Supplementary note: stepwise mutation of an 82-residue minibinder against phage shock protein A

Target, phage shock protein A from Gammaproteobacteria (possibly one domain of it): MYQALNKQRQINDMRQRQQEIQEKLGGELSDPKLKAGLLAESQEIARLIPQIENYVTDVNAPAEHQAKEVEAAESKIAANKERTSKLLRTLLKKQSKLITDQAEAQAEKDKLEKEVNRLASDPEAHAQAKAKLATHEAKIARLNQVSDAIKFNQKNAIDIAAGDVQLQVTDPNALASIALCQRKVEDAMDGTIAHDMAIDALRNEQAKAEREFLGEVDAYEEA
Starting binder, 82 residues: MSKKERKKLARLAKKDPKAYFIYMLKDYIKESEELAKKYRNLKYDGGDDGKDNEKIRKEMLDINKEFLDDAKERLREVENED

The two are predicted to dock like this:
Amino acid sequence: MYQALNKQRQINDMRQRQQEIQEKLGGELSDPKLKAGLLAESQEIARLIPQIENYVTDVNAPAEHQAKEVEAAESKIAANKERTSKLLRTLLKKQSKLITDQAEAQAEKDKLEKEVNRLASDPEAHAQAKAKLATHEAKIARLNQVSDAIKFNQKNAIDIAAGDVQLQVTDPNALASIALCQRKVEDAMDGTIAHDMAIDALRNEQAKAEREFLGEVDAYEEA
Amino acid sequence: MSKKERKKLARLAKKDPKAYFIYMLKDYIKESEELAKKYRNLKYDGGDDGKDNEKIRKEMLDINKEFLDDAKERLREVENED
Repeated sequence: MYQALNKQRQINDMRQRQQEIQEKLGGELSDPKLKAGLLAESQEIARLIPQIENYVTDVNAPAEHQAKEVEAAESKIAANKERTSKLLRTLLKKQSKLITDQAEAQAEKDKLEKEVNRLASDPEAHAQAKAKLATHEAKIARLNQVSDAIKFNQKNAIDIAAGDVQLQVTDPNALASIALCQRKVEDAMDGTIAHDMAIDALRNEQAKAEREFLGEVDAYEEA
Repeated sequence: MSKKERKKLARLAKKDPKAYFIYMLKDYIKESEELAKKYRNLKYDGGDDGKDNEKIRKEMLDINKEFLDDAKERLREVENED
């Protein structure tokens, strides 16, 4: 974009010079060398303007396409983050309920252990209390399996979100397409460092997206 | 997973992020479907806790189904991209 603005100013200056030449040629010129020189300069300007205009078009088209692709990738990342966040909120709600169920199960286990001890002198009642305790311990083991299921899906949801960010941010085709187009056009007209700056800008955007992802992973792990 | 397999997957993630992401989705889907079969086949001896055990089994299946359905949809989307 910055280079397109400089080239547009160059085109404007060249058109102004063309107008000055036409004014001079419209007057009476008696010097054949001066007239020939002005005509030659006007022809060179007419040849150069389309070349500079084509350069501006070639530079802007890849940059506009790349900007559109970056916006699309950012929109996909945001949508998938919201999708992942919705799933994790569902797990948070289930985890909150699980903590309550585990506390109730532990309280009932404590009660049953006291009942087993209290009934030690009544063989039939003691055996029944022990059977209830054993059944209840199996329930606690099942609640632990629910905890494992929550953790399994929580980890995989975070890993999927991480992979999705990596897929959208590290697409090398967009970066290579911009750089190649810029180098090709600039080599044809006058080689510049502009594509090096564009590559650095894209690398900075990639690093920014990676930092934002790492911040979200840390936030999920703390929750 | 062995150290050797972890290194191969780390290299794949660098060189072909799409192929790595597809592998991770397929691996997760496979493991999740195996867990669903395990949860459906859970049996308990009868007793007063049978109702609670069915509730727990249903809870594990509901969690698993929601995330499995999401992963399958994401796999479809990734395989249809470009």

The target belongs to a bacterial system that helps cells withstand membrane stress. The binder addressed a helical surface on it, formed by one stretch from Asn80 to Lys94 and another from Ala134 to Leu167. The surface was mixed in character. Leu87, Leu91, Phe152, Ala157 and Ile160 offered greasy patches, while Arg83, Lys94, Lys139, Arg142 and Asp164 supplied charge around them.

In the starting model, helix 2 of the binder laid Phe21, Leu25, Tyr28 and Leu35 along the Phe152 to Asp164 stretch. Helix 3 placed Phe67 between Leu87, Leu91, Asn153 and Ala157 of the target, with the acidic residues Glu59, Asp70 and Glu77 facing basic ones. The loop between these helices lay near Thr135 and Arg142. Every structure and every gain, loss or neutral result described here was computed, not measured. Each step altered the current lead, and a mutation was carried forward only if the prediction improved.

1. Glu31Phe, in helix 2 of the binder, gave a predicted loss, and the starting design remained the current lead. Glu31 had rested against the target's Phe152, and Phe31 did the same, so an aromatic pair replaced a charged side chain beside a ring. Elsewhere, the binder's Asp49 lost its contact with Thr135. These changes were small, and the contacts did not really explain the loss.

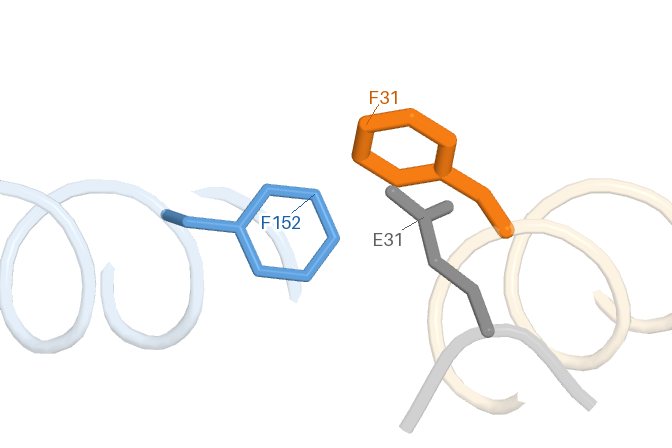
Glu31Phe beside Phe152 of the target, with the old side chain in gray, the new one in orange and the target residue in blue. These views use one predicted model apiece and draw its polar contacts as dashes; the discussion ignores those that don't recur across predictions.

2. Leu25Tyr, also in helix 2, brought a predicted loss and was not kept. Leu25 had sat against the target's Ile160. Tyr25 held that contact and added a hydrogen bond to Asp164, which on paper looked like an improvement. A possible reason is size: the bulkier ring may have fitted less comfortably than leucine against this part of the target, at a cost the extra hydrogen bond did not repay.

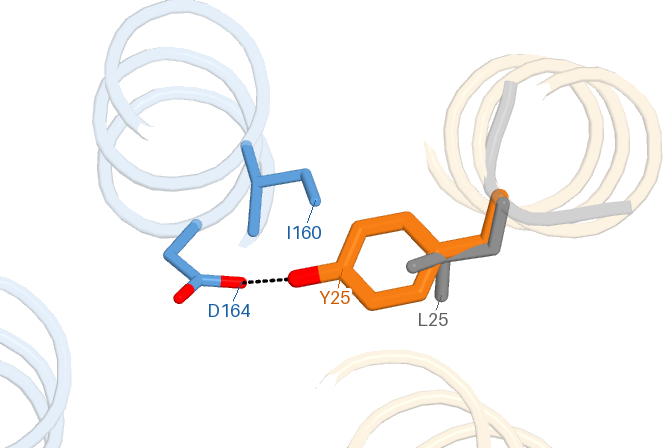
Leu25Tyr with Ile160 and Asp164 of the target.

3. Phe67Tyr, in the middle of helix 3, resulted in a predicted loss, so the current lead stood. Phe67 had been surrounded by Leu87, Leu91, Asn153 and Ala157 of the target. Tyr67 touched the same four residues, and its side chain also formed hydrogen bonds to the backbone of Leu87 and Leu88. The likeliest inference is that a polar hydroxyl was unwelcome in such a largely greasy setting, even with hydrogen-bonding partners available.

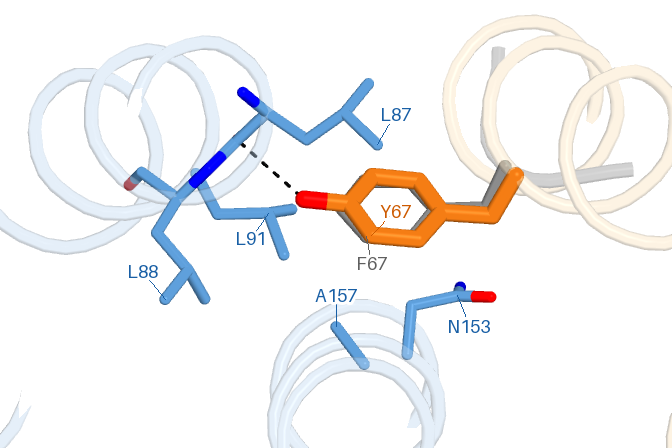
Phe67Tyr with Leu87, Leu88, Leu91, Asn153 and Ala157 of the target.

4. Lys55Glu and Asp70Thr, both in helix 3, together produced a predicted loss and were set aside. Lys55 had lain close to the target's Lys97, an unfavorable pairing of like charges; Glu55 removed it but found no lasting partner. Asp70 had formed a salt bridge with Arg83 while touching Leu87, and Thr70 kept contact with both residues but not the salt bridge. Nearby, Arg74 shifted from Arg83 to Asn80, and Lys18 and Glu66 lost their contacts with Leu167 and Leu87. Losing the charge pair at Arg83 may have contributed, but the two mutations were not tested apart.

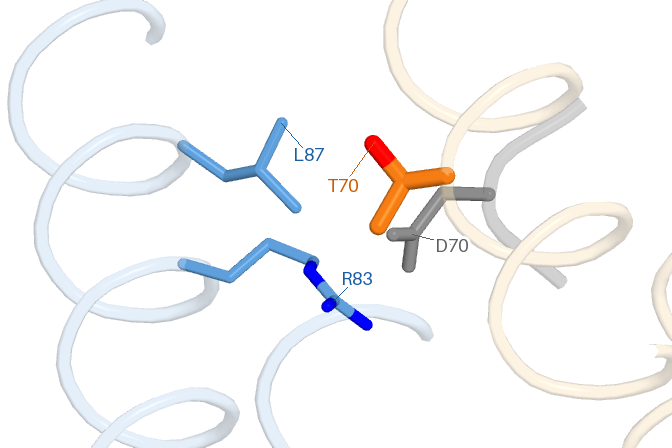
Asp70Thr with Arg83 and Leu87 of the target.

5. Leu35Val, near the end of helix 2, led to a predicted loss, leaving the lead unchanged. Leu35 had reached the target's Phe152, whereas the smaller Val35 made no lasting contact with the target. The salt bridge between the binder's Glu59 and Lys94 also disappeared. The contacts could not show which of these changes mattered, or whether either accounted for the result.

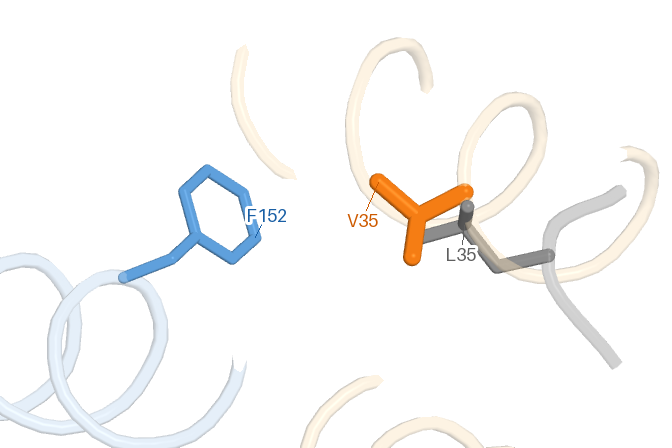
Leu35Val with Phe152 of the target.

6. Tyr28Phe in helix 2 and Gly47Ala in the following loop together yielded a predicted gain, and the double mutant became the current lead. Tyr28 had lain against Phe152, Asn156 and Ile160 and hydrogen-bonded to Asn153. Phe28 kept the three packing contacts and gave up the hydrogen bond. Neither Gly47 nor Ala47 had a steady contact with the target, and Asp49 lost its touch on Thr135. The purely greasy ring may have suited the Phe152 and Ile160 surface better, though the credit could not be divided between the two mutations.

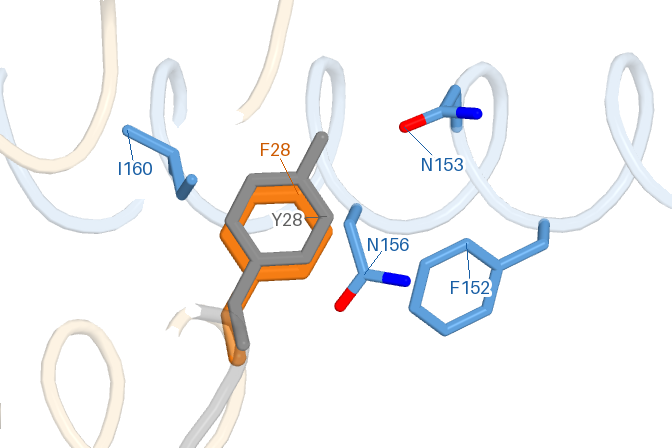
Tyr28Phe with Phe152, Asn153, Asn156 and Ile160 of the target.

7. Phe21Arg and Phe28Tyr, both in helix 2, together caused a large predicted loss and were dropped. Phe21 had been in contact with Ile160, Gly163, Asp164 and Leu167 of the target; Arg21 kept none of these. Tyr28 restored the earlier hydrogen bond to Asn153 and retained its packing. Lys18 also lost its contact with Leu167. The lost aromatic contacts at position 21 were a plausible main cause, but the pairing prevented a firm assignment.

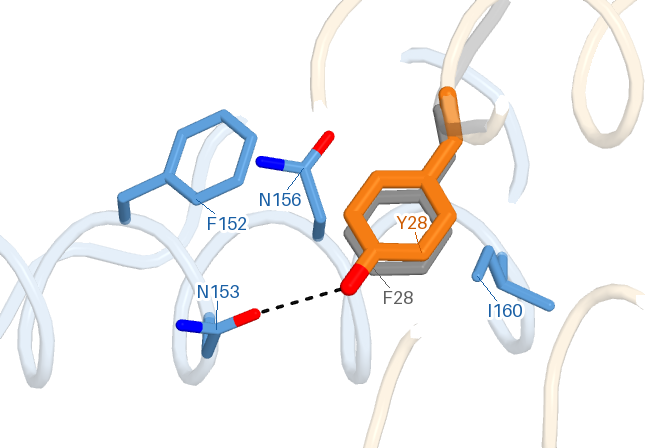
Phe28Tyr with Phe152, Asn153, Asn156 and Ile160 of the target, the old binder laid onto the new pose.

8. Leu42Glu, in the loop before helix 3, gave a predicted gain and was carried forward into the current lead. Leu42 had only grazed the target's Gln145, while Glu42 formed a hydrogen bond with it. Ile56 and Glu66 of the binder also picked up contacts, with Leu143 and Thr90 respectively. The simplest inference is that a polar side chain answered a polar glutamine better than a greasy one had.

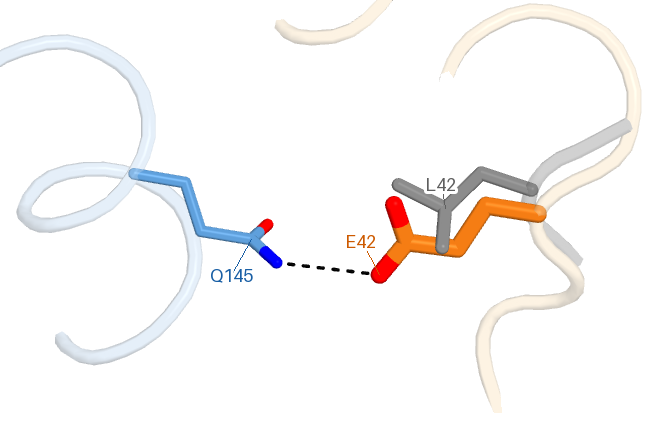
Leu42Glu with Gln145 of the target.

9. Asp48Leu, in the same loop, delivered another predicted gain and joined the current lead. Asp48 had made no steady contact, whereas Leu48 settled against Ala138, Lys139 and Arg142 of the target. The backbone of the neighboring Ala47 also gained a hydrogen bond to Thr135. There were costs: Asp52 lost its salt bridge with Lys139, Glu59 its salt bridge with Lys94, and Ile56 its contact with Leu143. The new greasy contact probably outweighed them.

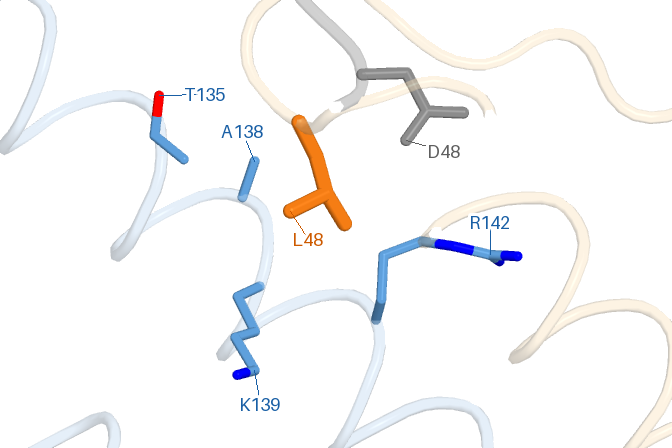
Asp48Leu with Thr135, Ala138, Lys139 and Arg142 of the target, the old binder laid onto the new pose.

10. Phe67Arg, in helix 3, incurred a large predicted loss, and the lead was retained. Phe67 still occupied its place among Leu87, Leu91, Asn153 and Ala157 of the target. For Arg67 the model could not place the binder reliably, so no new contacts could be read. A long, charged side chain would be expected to sit poorly where an aromatic ring had been surrounded mostly by greasy neighbors.

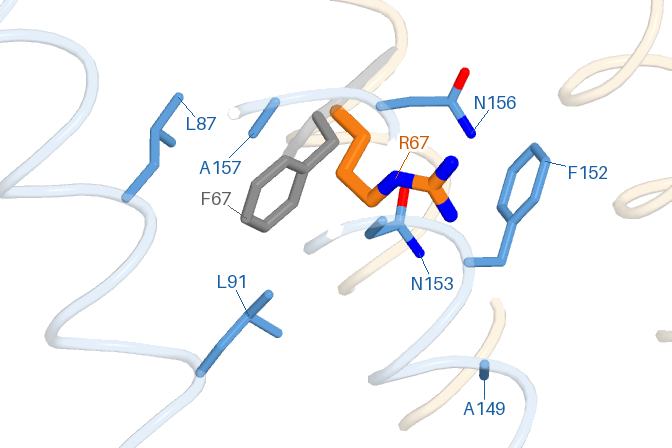
Phe67Arg with Leu87, Leu91, Ala149, Phe152, Asn153, Asn156 and Ala157 of the target, the variant laid onto the earlier design's pose.

11. Met24Phe, in helix 2, left the prediction essentially unchanged, and the current lead was kept. Met24 had touched the target's Asp159. Phe24 maintained that contact and added one with Ile160. Both side chains are large and greasy, which may be why the exchange made so little difference.

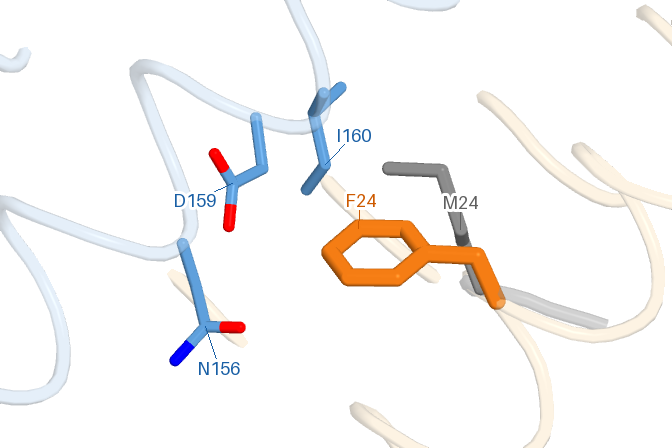
Met24Phe with Asn156, Asp159 and Ile160 of the target.

12. Leu35Phe in helix 2 and Tyr44Asp in the loop together brought a large predicted loss and were rejected. Leu35 had contacted Phe152; Phe35 turned instead to Asp148 and Ala149. Tyr44 had both packed against Arg142 and hydrogen-bonded to it, but Asp44 made no lasting contact, despite a charge opposite to that of Arg142. Ser32 gained a contact with Phe152 and Glu59 a salt bridge with Lys97, while Arg74 lost its salt bridge with Asp164. The vacated place at Arg142 may have hurt, but the two mutations could not be separated.

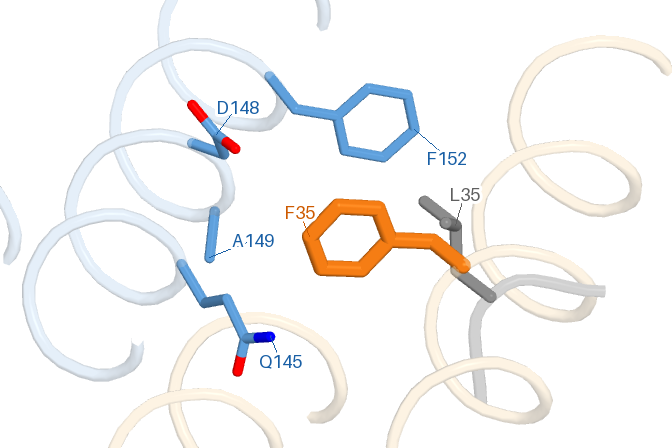
Leu35Phe with Gln145, Asp148, Ala149 and Phe152 of the target.

13. Tyr44Met in the loop and Met60Ala in helix 3 together made no clear difference to the prediction, and the lead stayed as it was. Met44 gave up the hydrogen bond to Arg142 but lay against Ala138, Ala141 and Arg142. Ala60, though smaller, still touched Gln145 and Val146 as Met60 had. Around them, Ala47 and Asn53 lost hydrogen bonds to Thr135 and Arg142, while the backbone of Glu42 gained one to Arg142. Methionine's greasy contacts may have made up for the lost tyrosine, but opposing effects of the two mutations could equally have canceled.

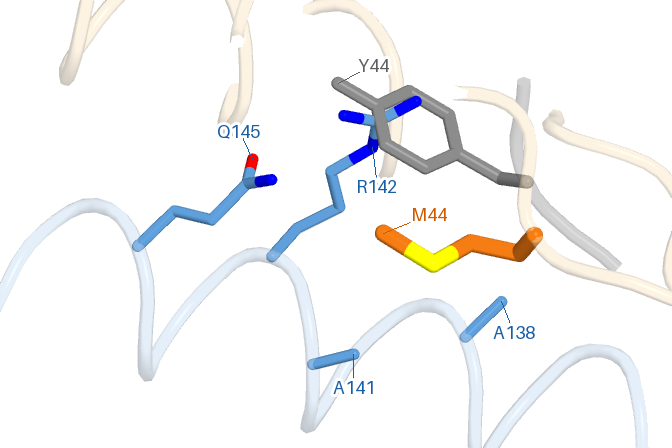
Tyr44Met with Ala138, Ala141, Arg142 and Gln145 of the target, the old binder laid onto the new pose.

14. Ala13Arg in helix 1 and Arg74Glu in helix 3 together gave a predicted loss and were not adopted. Ala13 had no steady contact, and Arg13 merely brushed Gln166. Arg74 had paired with Asp164 in a salt bridge and hydrogen-bonded to Thr84, despite sitting close to the like-charged Arg83. Glu74 reversed the arrangement, gaining a salt bridge with Arg83 but lying near the like-charged Asp164. Lys18 also lost Leu167. Exchanging one charge conflict for another may explain why nothing was gained, though the share of each mutation stayed unknown.

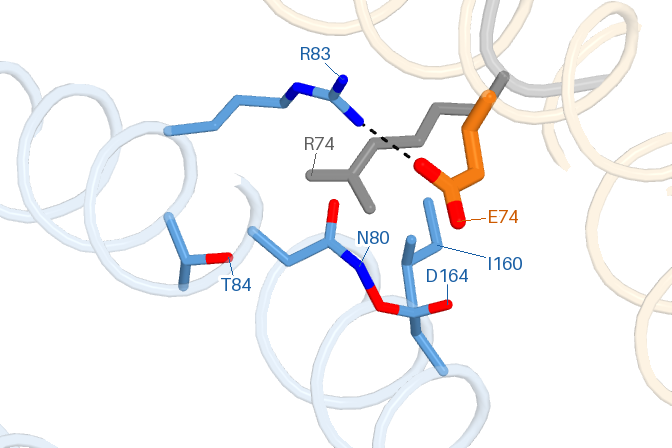
Arg74Glu with Asn80, Arg83, Thr84, Ile160 and Asp164 of the target.

15. Leu35Gly, in helix 2, had no appreciable predicted effect, so the current lead was unchanged. Gly35 lost the contact with Phe152 that Leu35 had made. Asn64 gained a hydrogen bond to Asn153, and Arg74 lost its salt bridge with Asp164. Leu35Val had lost the same Phe152 contact in the original background and fared worse, so that contact alone could not account for both results.

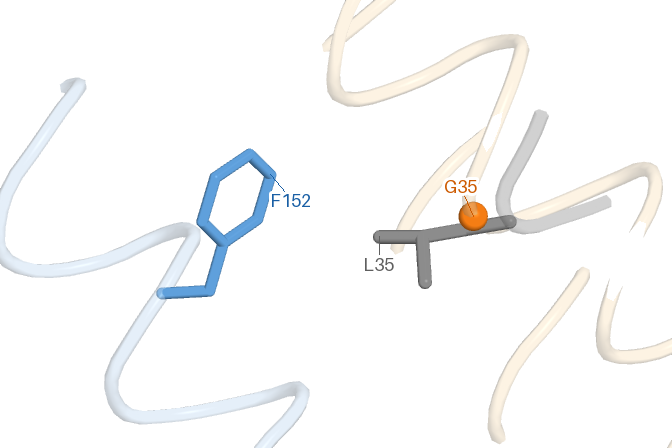
Leu35Gly with Phe152 of the target.

The best design overall was therefore the lead established at step 9. It carried Tyr28Phe, Leu42Glu, Gly47Ala and Asp48Leu, and was a large predicted gain over the start, with a confidently modelled interface.

Final binder, 82 residues: MSKKERKKLARLAKKDPKAYFIYMLKDFIKESEELAKKYRNEKYDGALDGKDNEKIRKEMLDINKEFLDDAKERLREVENED

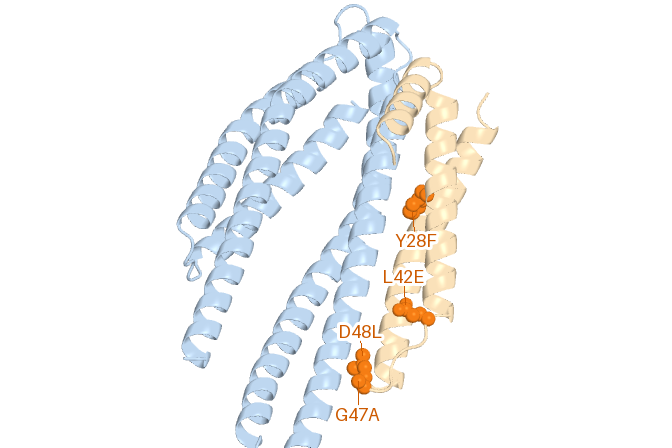
The whole final complex, with the target in pale blue, the binder in pale orange and the side chains that differ from the start as orange spheres.

Taken together, the predictions favored a binder that met this target with a greasy core and selected polar contacts around it. Position 67 gave the clearest lesson: phenylalanine suited the surroundings of Leu87, Leu91 and Ala157, a tyrosine hydroxyl was a drawback, and arginine was much worse. Along helix 2, leucine was preferred to tyrosine at 25, and either methionine or phenylalanine served at 24. Aromatic residues at 21 and 28 appeared suitable, with phenylalanine perhaps better than tyrosine at 28, but those mutations were always tested in company.

In the loop, the predictions favored a polar partner for Gln145 at position 42 and a greasy side chain at 48, against Ala138, Lys139 and Arg142. Position 44 seemed to want a sizeable side chain near Arg142; aspartate was doubtful there, again on paired evidence. Acidic Asp70 facing Arg83 and basic Arg74 facing Asp164 looked worth keeping, though neither was tested alone. Position 35 remained unsettled, since its contact with Phe152 could be lost with or without a penalty. The main things to avoid were charge or added polarity in the greasy core, and judging a mutation by its new hydrogen bonds alone.